# Fitting a nanobody to a DUF1858 protein, swap by swap

Our target was a small DUF1858 domain-containing protein from Halobacteroidaceae, or possibly just one domain of it.

The target's sequence: MKIKKDMYVLDVLKEYPEVKKVLSDYGLSCSGCLGVDSAQIEEIAFNHEIDLESLLADLNKAVEKMEEKEE

The starting nanobody: QVQLVETGGGLVQAGGSLRLSCAASGNTEYIDAEGWFRQAPGKQRELVAAIFSSGRITYADSVKGRFTISRDNTKGSVYLQMNSLKPEDTAVYYCAARLDISEYSLKLYWGRGTQVTVSS

Here is the predicted structure of the unmutated complex.
Amino acid sequence: MKIKKDMYVLDVLKEYPEVKKVLSDYGLSCSGCLGVDSAQIEEIAFNHEIDLESLLADLNKAVEKMEEKEE
Amino acid sequence: QVQLVETGGGLVQAGGSLRLSCAASGNTEYIDAEGWFRQAPGKQRELVAAIFSSGRITYADSVKGRFTISRDNTKGSVYLQMNSLKPEDTAVYYCAARLDISEYSLKLYWGRGTQVTVSS
Repeated sequence: MKIKKDMYVLDVLKEYPEVKKVLSDYGLSCSGCLGVDSAQIEEIAFNHEIDLESLLADLNKAVEKMEEKEE
Repeated sequence: QVQLVETGGGLVQAGGSLRLSCAASGNTEYIDAEGWFRQAPGKQRELVAAIFSSGRITYADSVKGRFTISRDNTKGSVYLQMNSLKPEDTAVYYCAARLDISEYSLKLYWGRGTQVTVSS
């Protein structure tokens, strides 16, 4: 599992741009929401009442699908 | 599992102060995040303040500089000090806690809420 709960959202977006859609689907596409540059994944999940287990699973699925395309 | 009980709500005049307390019981050793949310009539519930096991703290922009979240690890209690209260702070305030029992079992628990009413 490449994306973990203590990673910073900005760092994850820089390394795995493909996760932007997943964050958007959870309602995290507004500039104020993504303006939490210093926020960890576990923090944005709590702050926005998002199920952390589901968010992590969906983020890692997006990364796994992109790796399959790059083969 | 945890049970959360909020106290300290009430009626206060604008400019006044209140201190909310959240007492947690049960499997409190697994709590990795605690915080306060509020819901005004006809509005969606929103974050007010959060404190994480790392020591990091988050505040909603609307309360920064006026509200302070703190934790008393000896009592296992979380507090919200609310200063310079405004009528728009009127809401039911909910305590919430997330338990990290394992990296695959992350549960969110809620208190029943306490009413805060700020009169002009």

The site centered on a helical stretch of the target carrying E42, E43, F46 and N47, with K5, S38, E49, L52 and E53 around it. Picture an aromatic ring in a largely acidic neighborhood. All structures and binding effects here were predicted by computation, and none is an experimental result.

At the start, the nanobody surrounded target F46 with A33, F37, A50, F52, A96, R98 and L108. Its R45, R56 and R98 formed salt bridges with target E49, E43 and E42, respectively, while its D32 and D100 paired with target K5. Numbering runs sequentially along each chain, with no antibody scheme. Each variant was made from, and compared with, the best design so far.

## 1. S105R

The swap S105R, in the nanobody's CDR3 loop, was predicted to improve binding and was carried forward. Serine had only grazed target E53, and arginine made no steady contact, so the contacts did not explain the gain. A positive charge near that glutamate may have offered some longer-range attraction.

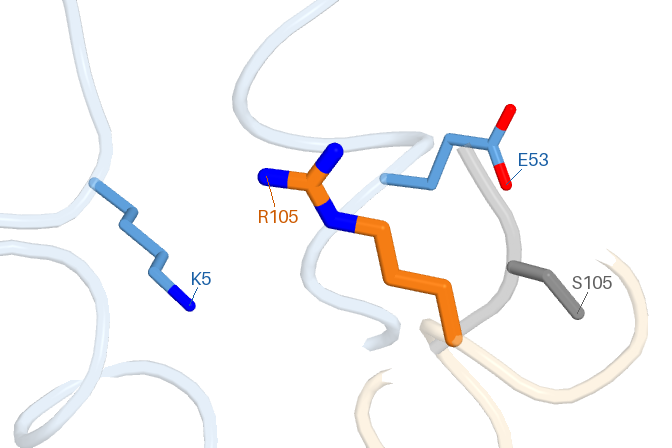
S105R is shown with target K5 and E53, the old side chain in gray, the new one in orange and the target's residues in blue. In every panel, a dashed line is a polar contact in that particular model; a bond that most other predictions lack is treated as absent in the text.

## 2. E34M

In CDR1, E34M left predicted binding about the same and was not kept. Glutamate and methionine both just brushed target F46, suggesting that neither contributed much there. Nanobody L106 gained a backbone hydrogen bond to target E53, with no evident benefit.

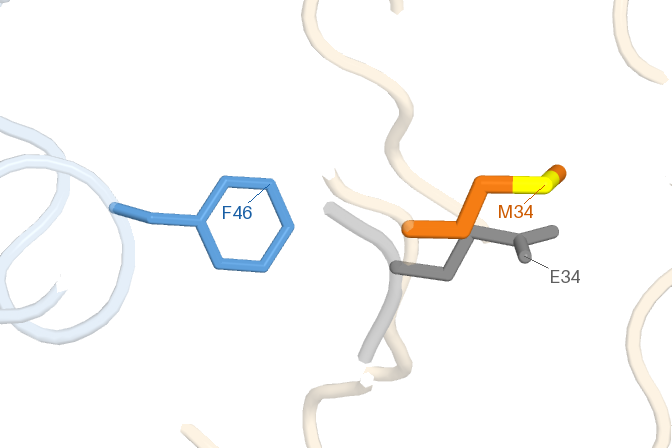
E34M is shown beside target F46.

## 3. F52I

F52I, in CDR2, was strongly disfavored by the calculation. The phenylalanine had rested against target E43 and F46, and with isoleucine the complex could no longer be modelled reliably. A shorter, branched side chain probably could not replace the broad face of the ring.

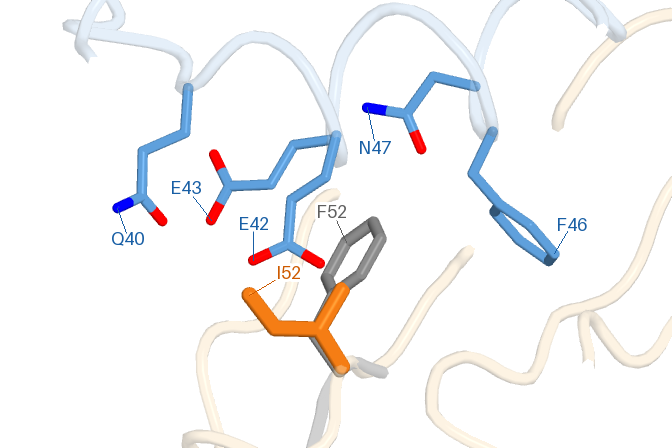
F52I is laid onto the earlier design's pose, with target E42, E43, F46 and N47.

## 4. R56S and D100E

Together, R56S in CDR2 and D100E in CDR3 were expected to hurt a great deal. Nanobody R56 had formed a salt bridge with target E43 and a hydrogen bond to the backbone of target S38, while D100 had paired with target K5. No dependable pose emerged. Since glutamate preserved the charge at 100, losing the arginine seemed the likelier cause, though neither swap was tested alone.

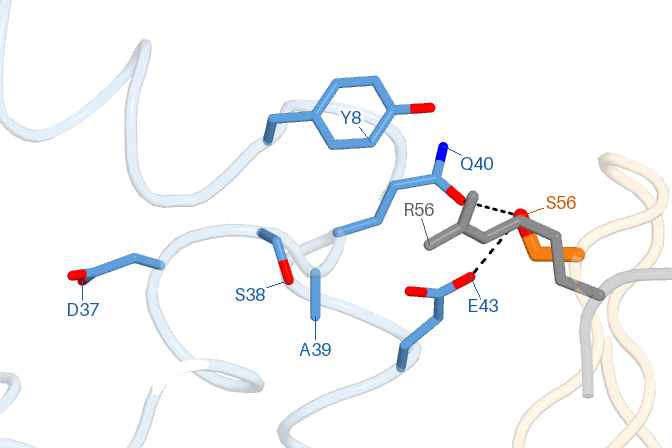
R56S appears with target Y8, S38, Q40 and E43.

## 5. E34W and D100W

A variant with two tryptophans, E34W in CDR1 and D100W in CDR3, underperformed in silico. The original residues had supplied a glancing touch on target F46 and a salt bridge to target K5, and the new ones could not be placed with confidence. Either bulky ring might have crowded the interface.

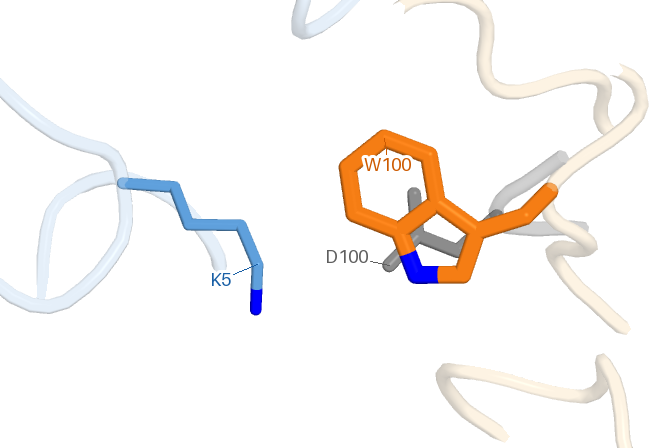
D100W is shown with target K5.

## 6. E34D and L106T

Combining E34D in CDR1 with L106T in CDR3 made little difference to the prediction, and neither was kept. Aspartate still skimmed target F46. Threonine held on to target L52 but let go of E53, and nanobody D32 lost its salt bridge to target K5. Apparently the design could absorb those losses.

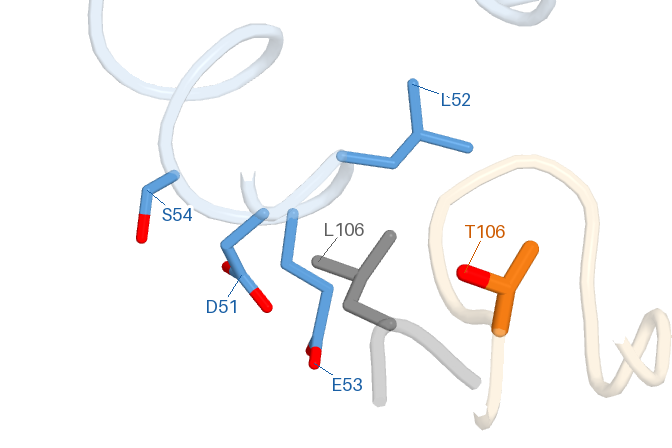
L106T appears beside target D51, L52, E53 and S54.

## 7. G35M and L106P

G35M in CDR1, paired with L106P in CDR3, was predicted to diminish binding sharply. Glycine had sat at the edge of target F46, and leucine had lain against target L52 and E53. The variant's placement was uncertain. Methionine may have needed more room than was available, or proline may have bent the loop unfavorably; the pair could not tell us which.

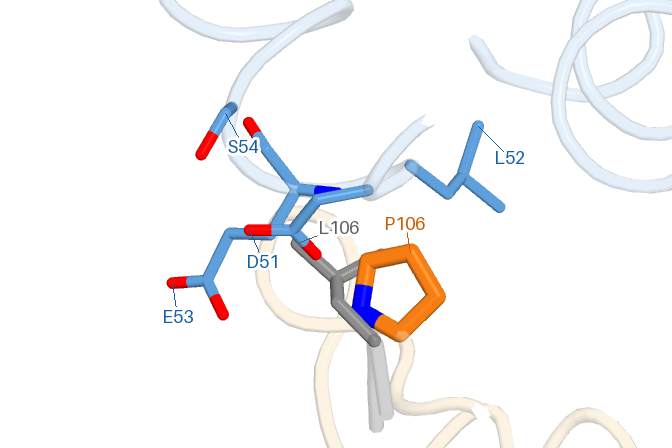
L106P is overlaid on the earlier design's pose, near target L52 and E53.

## 8. S54V

The CDR2 swap S54V was predicted to impair binding severely. Serine had made no lasting contact with the target, and the variant gave no trustworthy pose, so the contacts offered no explanation. One possibility was that a branched, nonpolar residue disturbed the loop carrying nanobody F52 and R56.

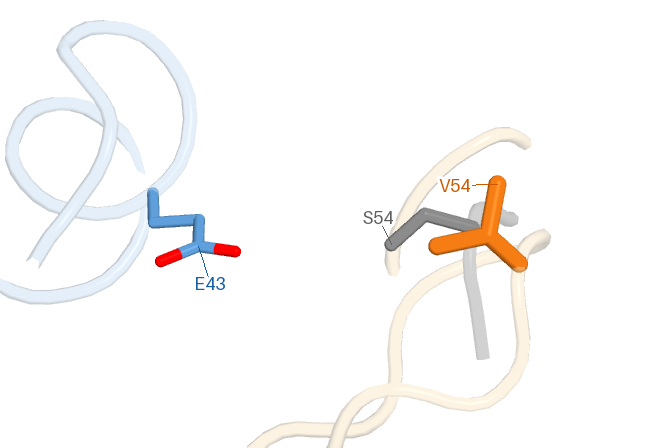
S54V is shown with target E43.

## 9. L106S

On its own, L106S in CDR3 was expected neither to help nor to hurt, so leucine stayed. Its packing against target L52 and E53 dwindled to a light touch with serine, while framework residue L47 picked up target L34. The leucine's contacts therefore looked either modest in value or replaceable.

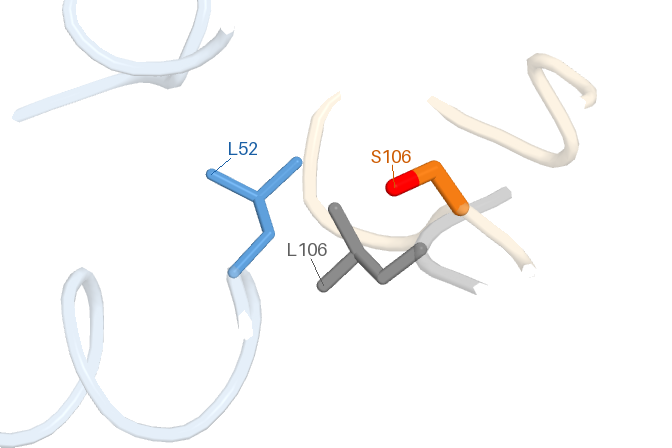
L106S is shown with target L52, the old binder laid onto the new pose.

## 10. A97T

At the base of CDR3, A97T underperformed badly in silico. Alanine had made only marginal contact with target F46, and threonine left the binding arrangement unresolved. Its nanobody neighbors A96 and R98 both lined the pocket for that ring, so even a little extra bulk may have displaced them.

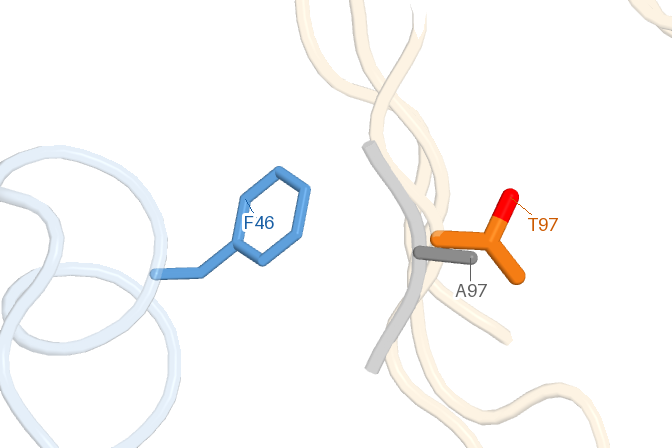
A97T appears next to target F46.

## 11. R56Y and L106P

The calculation heavily disfavored R56Y in CDR2 combined with L106P in CDR3. Arginine had engaged target S38 and E43, and leucine target L52 and E53, but the variant yielded no credible complex. Tyrosine lacked the charge for a salt bridge. Proline had also featured in an earlier large setback, however, so either swap could have been responsible.

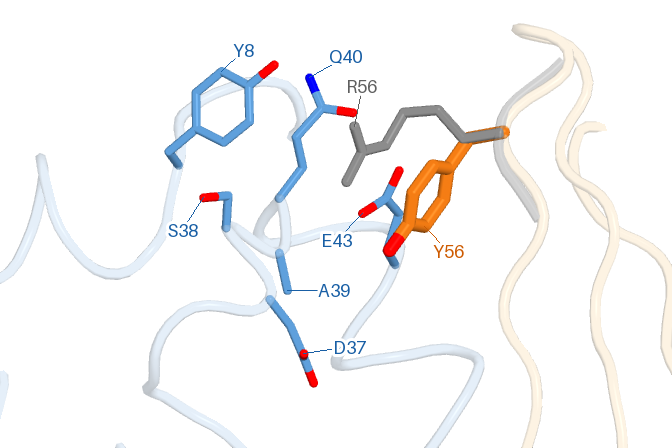
R56Y is laid onto the earlier design's pose, with target Y8, S38, Q40 and E43.

## 12. R105T

Back in CDR3, R105T was expected to hurt, and arginine stayed. Threonine actually gained a backbone hydrogen bond to target E53, where arginine had held no steady contact. With both serine and threonine now trailing arginine, a reasonable inference was that positive charge at this spot mattered more than the added bond.

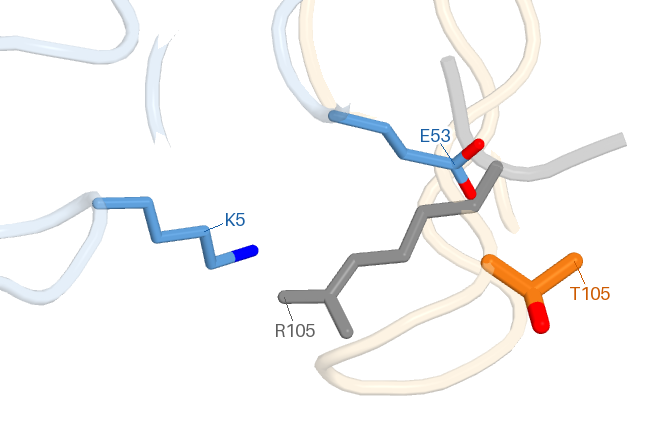
R105T is shown with target K5 and E53.

## 13. A33L and R56K

A33L in CDR1 and R56K in CDR2 were together predicted to impair binding greatly. Alanine had nestled against target F46, and arginine had reached target S38 and E43; where their replacements sat was unclear. Lysine kept the charge but lacked arginine's flat, hydrogen-bonding head, while leucine added bulk. Either change could have mattered.

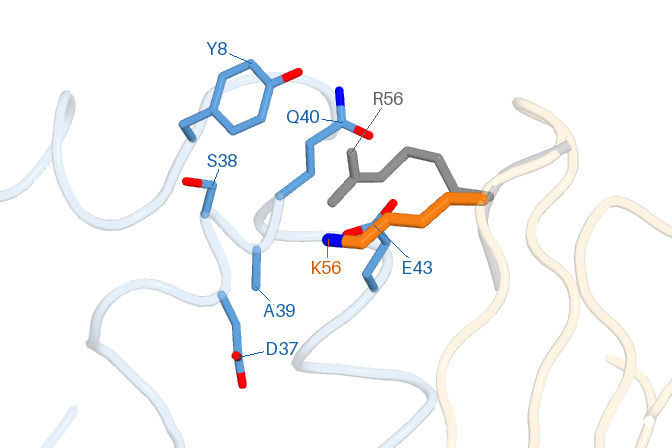
R56K is superimposed on the earlier design's pose, with target Y8, S38, Q40 and E43.

## 14. A33L

Taken alone, A33L was also strongly disfavored by the calculation. Alanine's close fit against target F46 gave way to an uncertain pose, probably because leucine filled space the ring needed. This swap was thus enough to account for the previous result, leaving the effect of lysine at nanobody position 56 unknown.

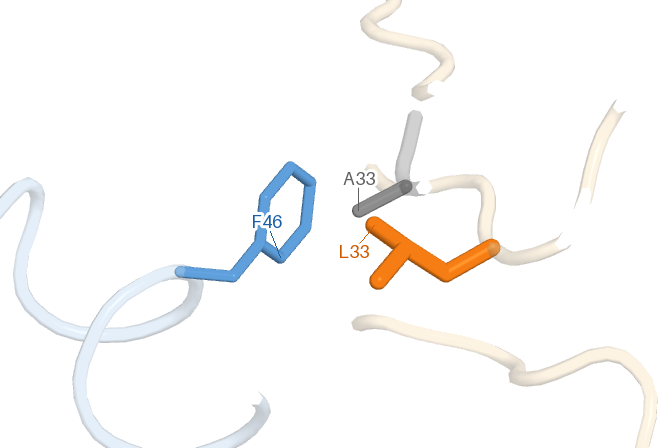
A33L is shown beside target F46.

## 15. G35D

G35D, in CDR1, was predicted to diminish binding by a wide margin. Glycine had lightly touched target F46, and with aspartate no convincing arrangement was found. Burying a charge may have been costly, but simple lack of space would fit both this result and the earlier variant containing G35M.

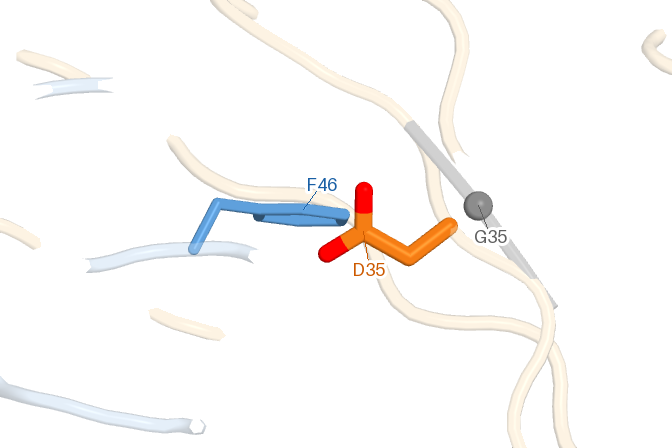
G35D is laid onto the earlier design's pose, beside target F46.

## 16. T28I and D100Q

The variant with T28I in CDR1 and D100Q in CDR3 outperformed the best design so far in silico, and both swaps were carried forward. Position 28 had no stable target contact before or after. At 100, the salt bridge to target K5 became a faint touch, and nanobody D32 lost its bridge to K5 too.

Those losses did not explain a gain. Removing a negative charge near an acidic surface may have helped, or isoleucine may have influenced its loop, but neither swap could take the credit alone.

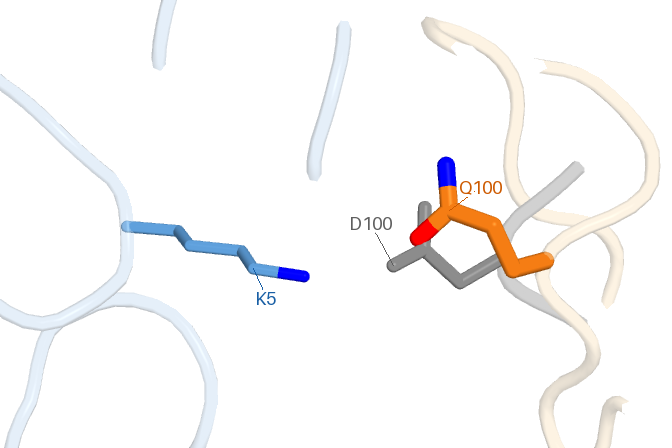
D100Q appears with target K5.

## 17. F52Y

In CDR2, F52Y was expected to hurt substantially. Phenylalanine had fitted against target E43 and F46, and adding just a hydroxyl left the complex without a reliable model. Perhaps that group had no room or no hydrogen-bonding partner. Together with F52I, this suggested a close match to phenylalanine's shape and nonpolar ring.

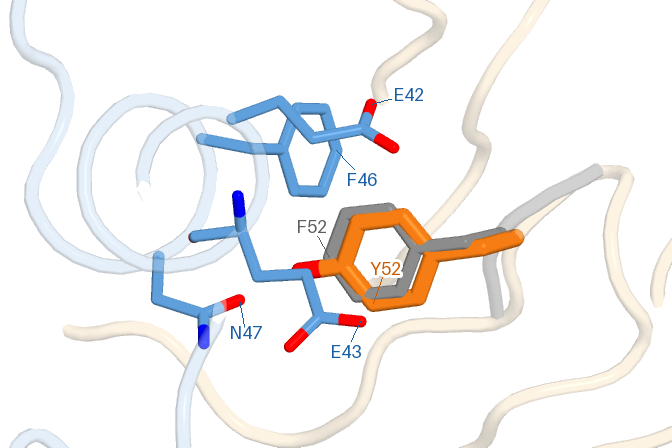
F52Y is overlaid on the earlier design's pose, with target E42, E43, F46 and N47.

## 18. L106Y

L106Y, in CDR3, was predicted to boost binding and was kept. By this stage leucine lay against target L52 alone, whereas tyrosine reached target K5, L52 and E53. Nanobody D32 also regained its salt bridge to target K5, and nanobody A96 and R98 gained packing against target F46 and L52, respectively.

The broad ring with its polar tip plausibly suited this mix of charged and nonpolar side chains. Shrinking the residue had cost little earlier, perhaps because leucine had never made full use of the surface.

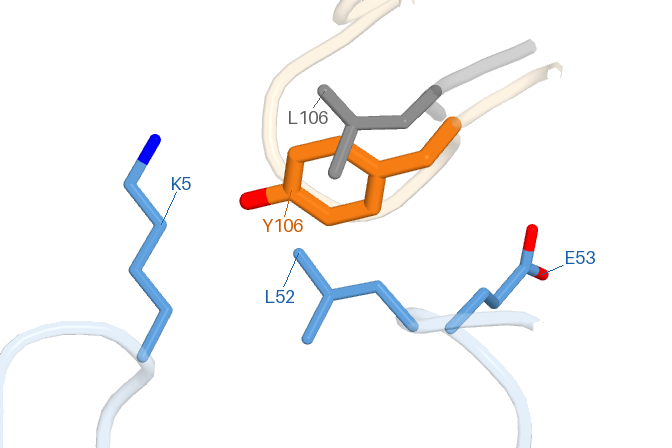
L106Y is shown with target K5, L52 and E53.

## 19. Y104D

Nearby in CDR3, Y104D came out about even in the calculation and was not adopted. Tyrosine had leaned on target M1, while aspartate merely grazed target M1 and E53. That ring's contact seemed to contribute little.

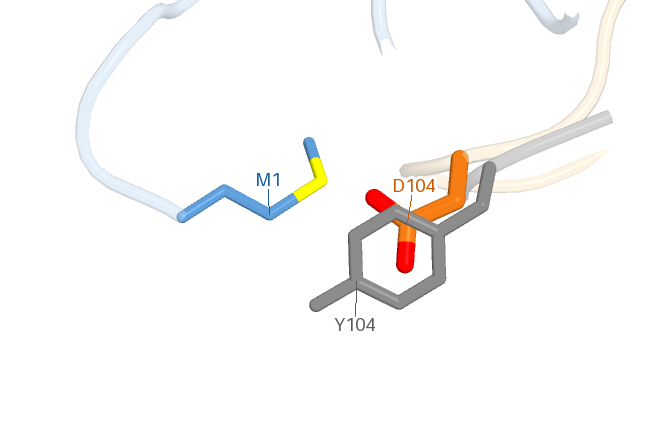
Y104D appears beside target M1.

## The final design and what the target wanted

The best design overall came from variant 18 and carried T28I, D100Q, S105R and L106Y. It was predicted to bind far better than the starting nanobody, with a confidently modelled interface. In that final model, nanobody R105 formed a salt bridge with target E53 and Q100 a hydrogen bond with target K5, neither of which had appeared when those swaps were first made.

The final sequence: QVQLVETGGGLVQAGGSLRLSCAASGNIEYIDAEGWFRQAPGKQRELVAAIFSSGRITYADSVKGRFTISRDNTKGSVYLQMNSLKPEDTAVYYCAARLQISEYRYKLYWGRGTQVTVSS

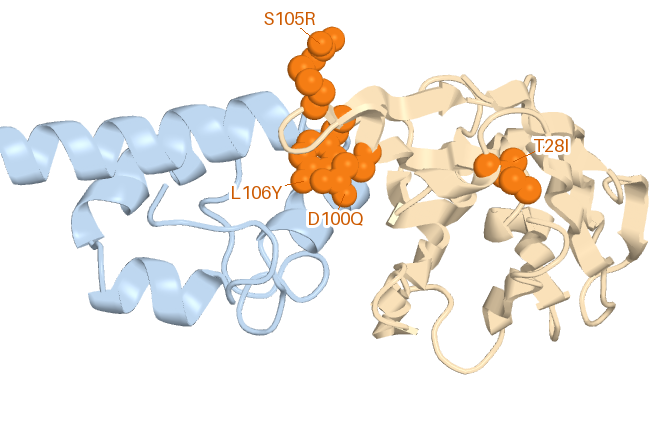
The whole final complex is shown with the target in pale blue, the binder in pale orange and the side chains that differ from the start as orange spheres.

Above all, the predictions favored a snug, nonpolar pocket for target F46, lined by nanobody A33, F37, A50, F52, A96 and L108, with R98 alongside. They favored phenylalanine at 52 over both alternatives tried, and small residues at 33, 35 and 97.

Around that pocket, the favored design met target E49, E43, E42 and E53 with arginines at nanobody positions 45, 56, 98 and 105. Only at 105 was that preference tested alone: R56 was always changed in company, and R45 and R98 were never changed. Tyrosine was favored at nanobody 106, and I28 and Q100 as a pair, while 34 and 104 showed some tolerance.

The predictions argued against adding bulk around target F46, against valine in place of nanobody S54 and, less certainly, against replacing R56 or putting proline at 106. What they favored was a binder that left room for the target's ring, faced its glutamates with positive charge and laid an aromatic side chain across target K5, L52 and E53.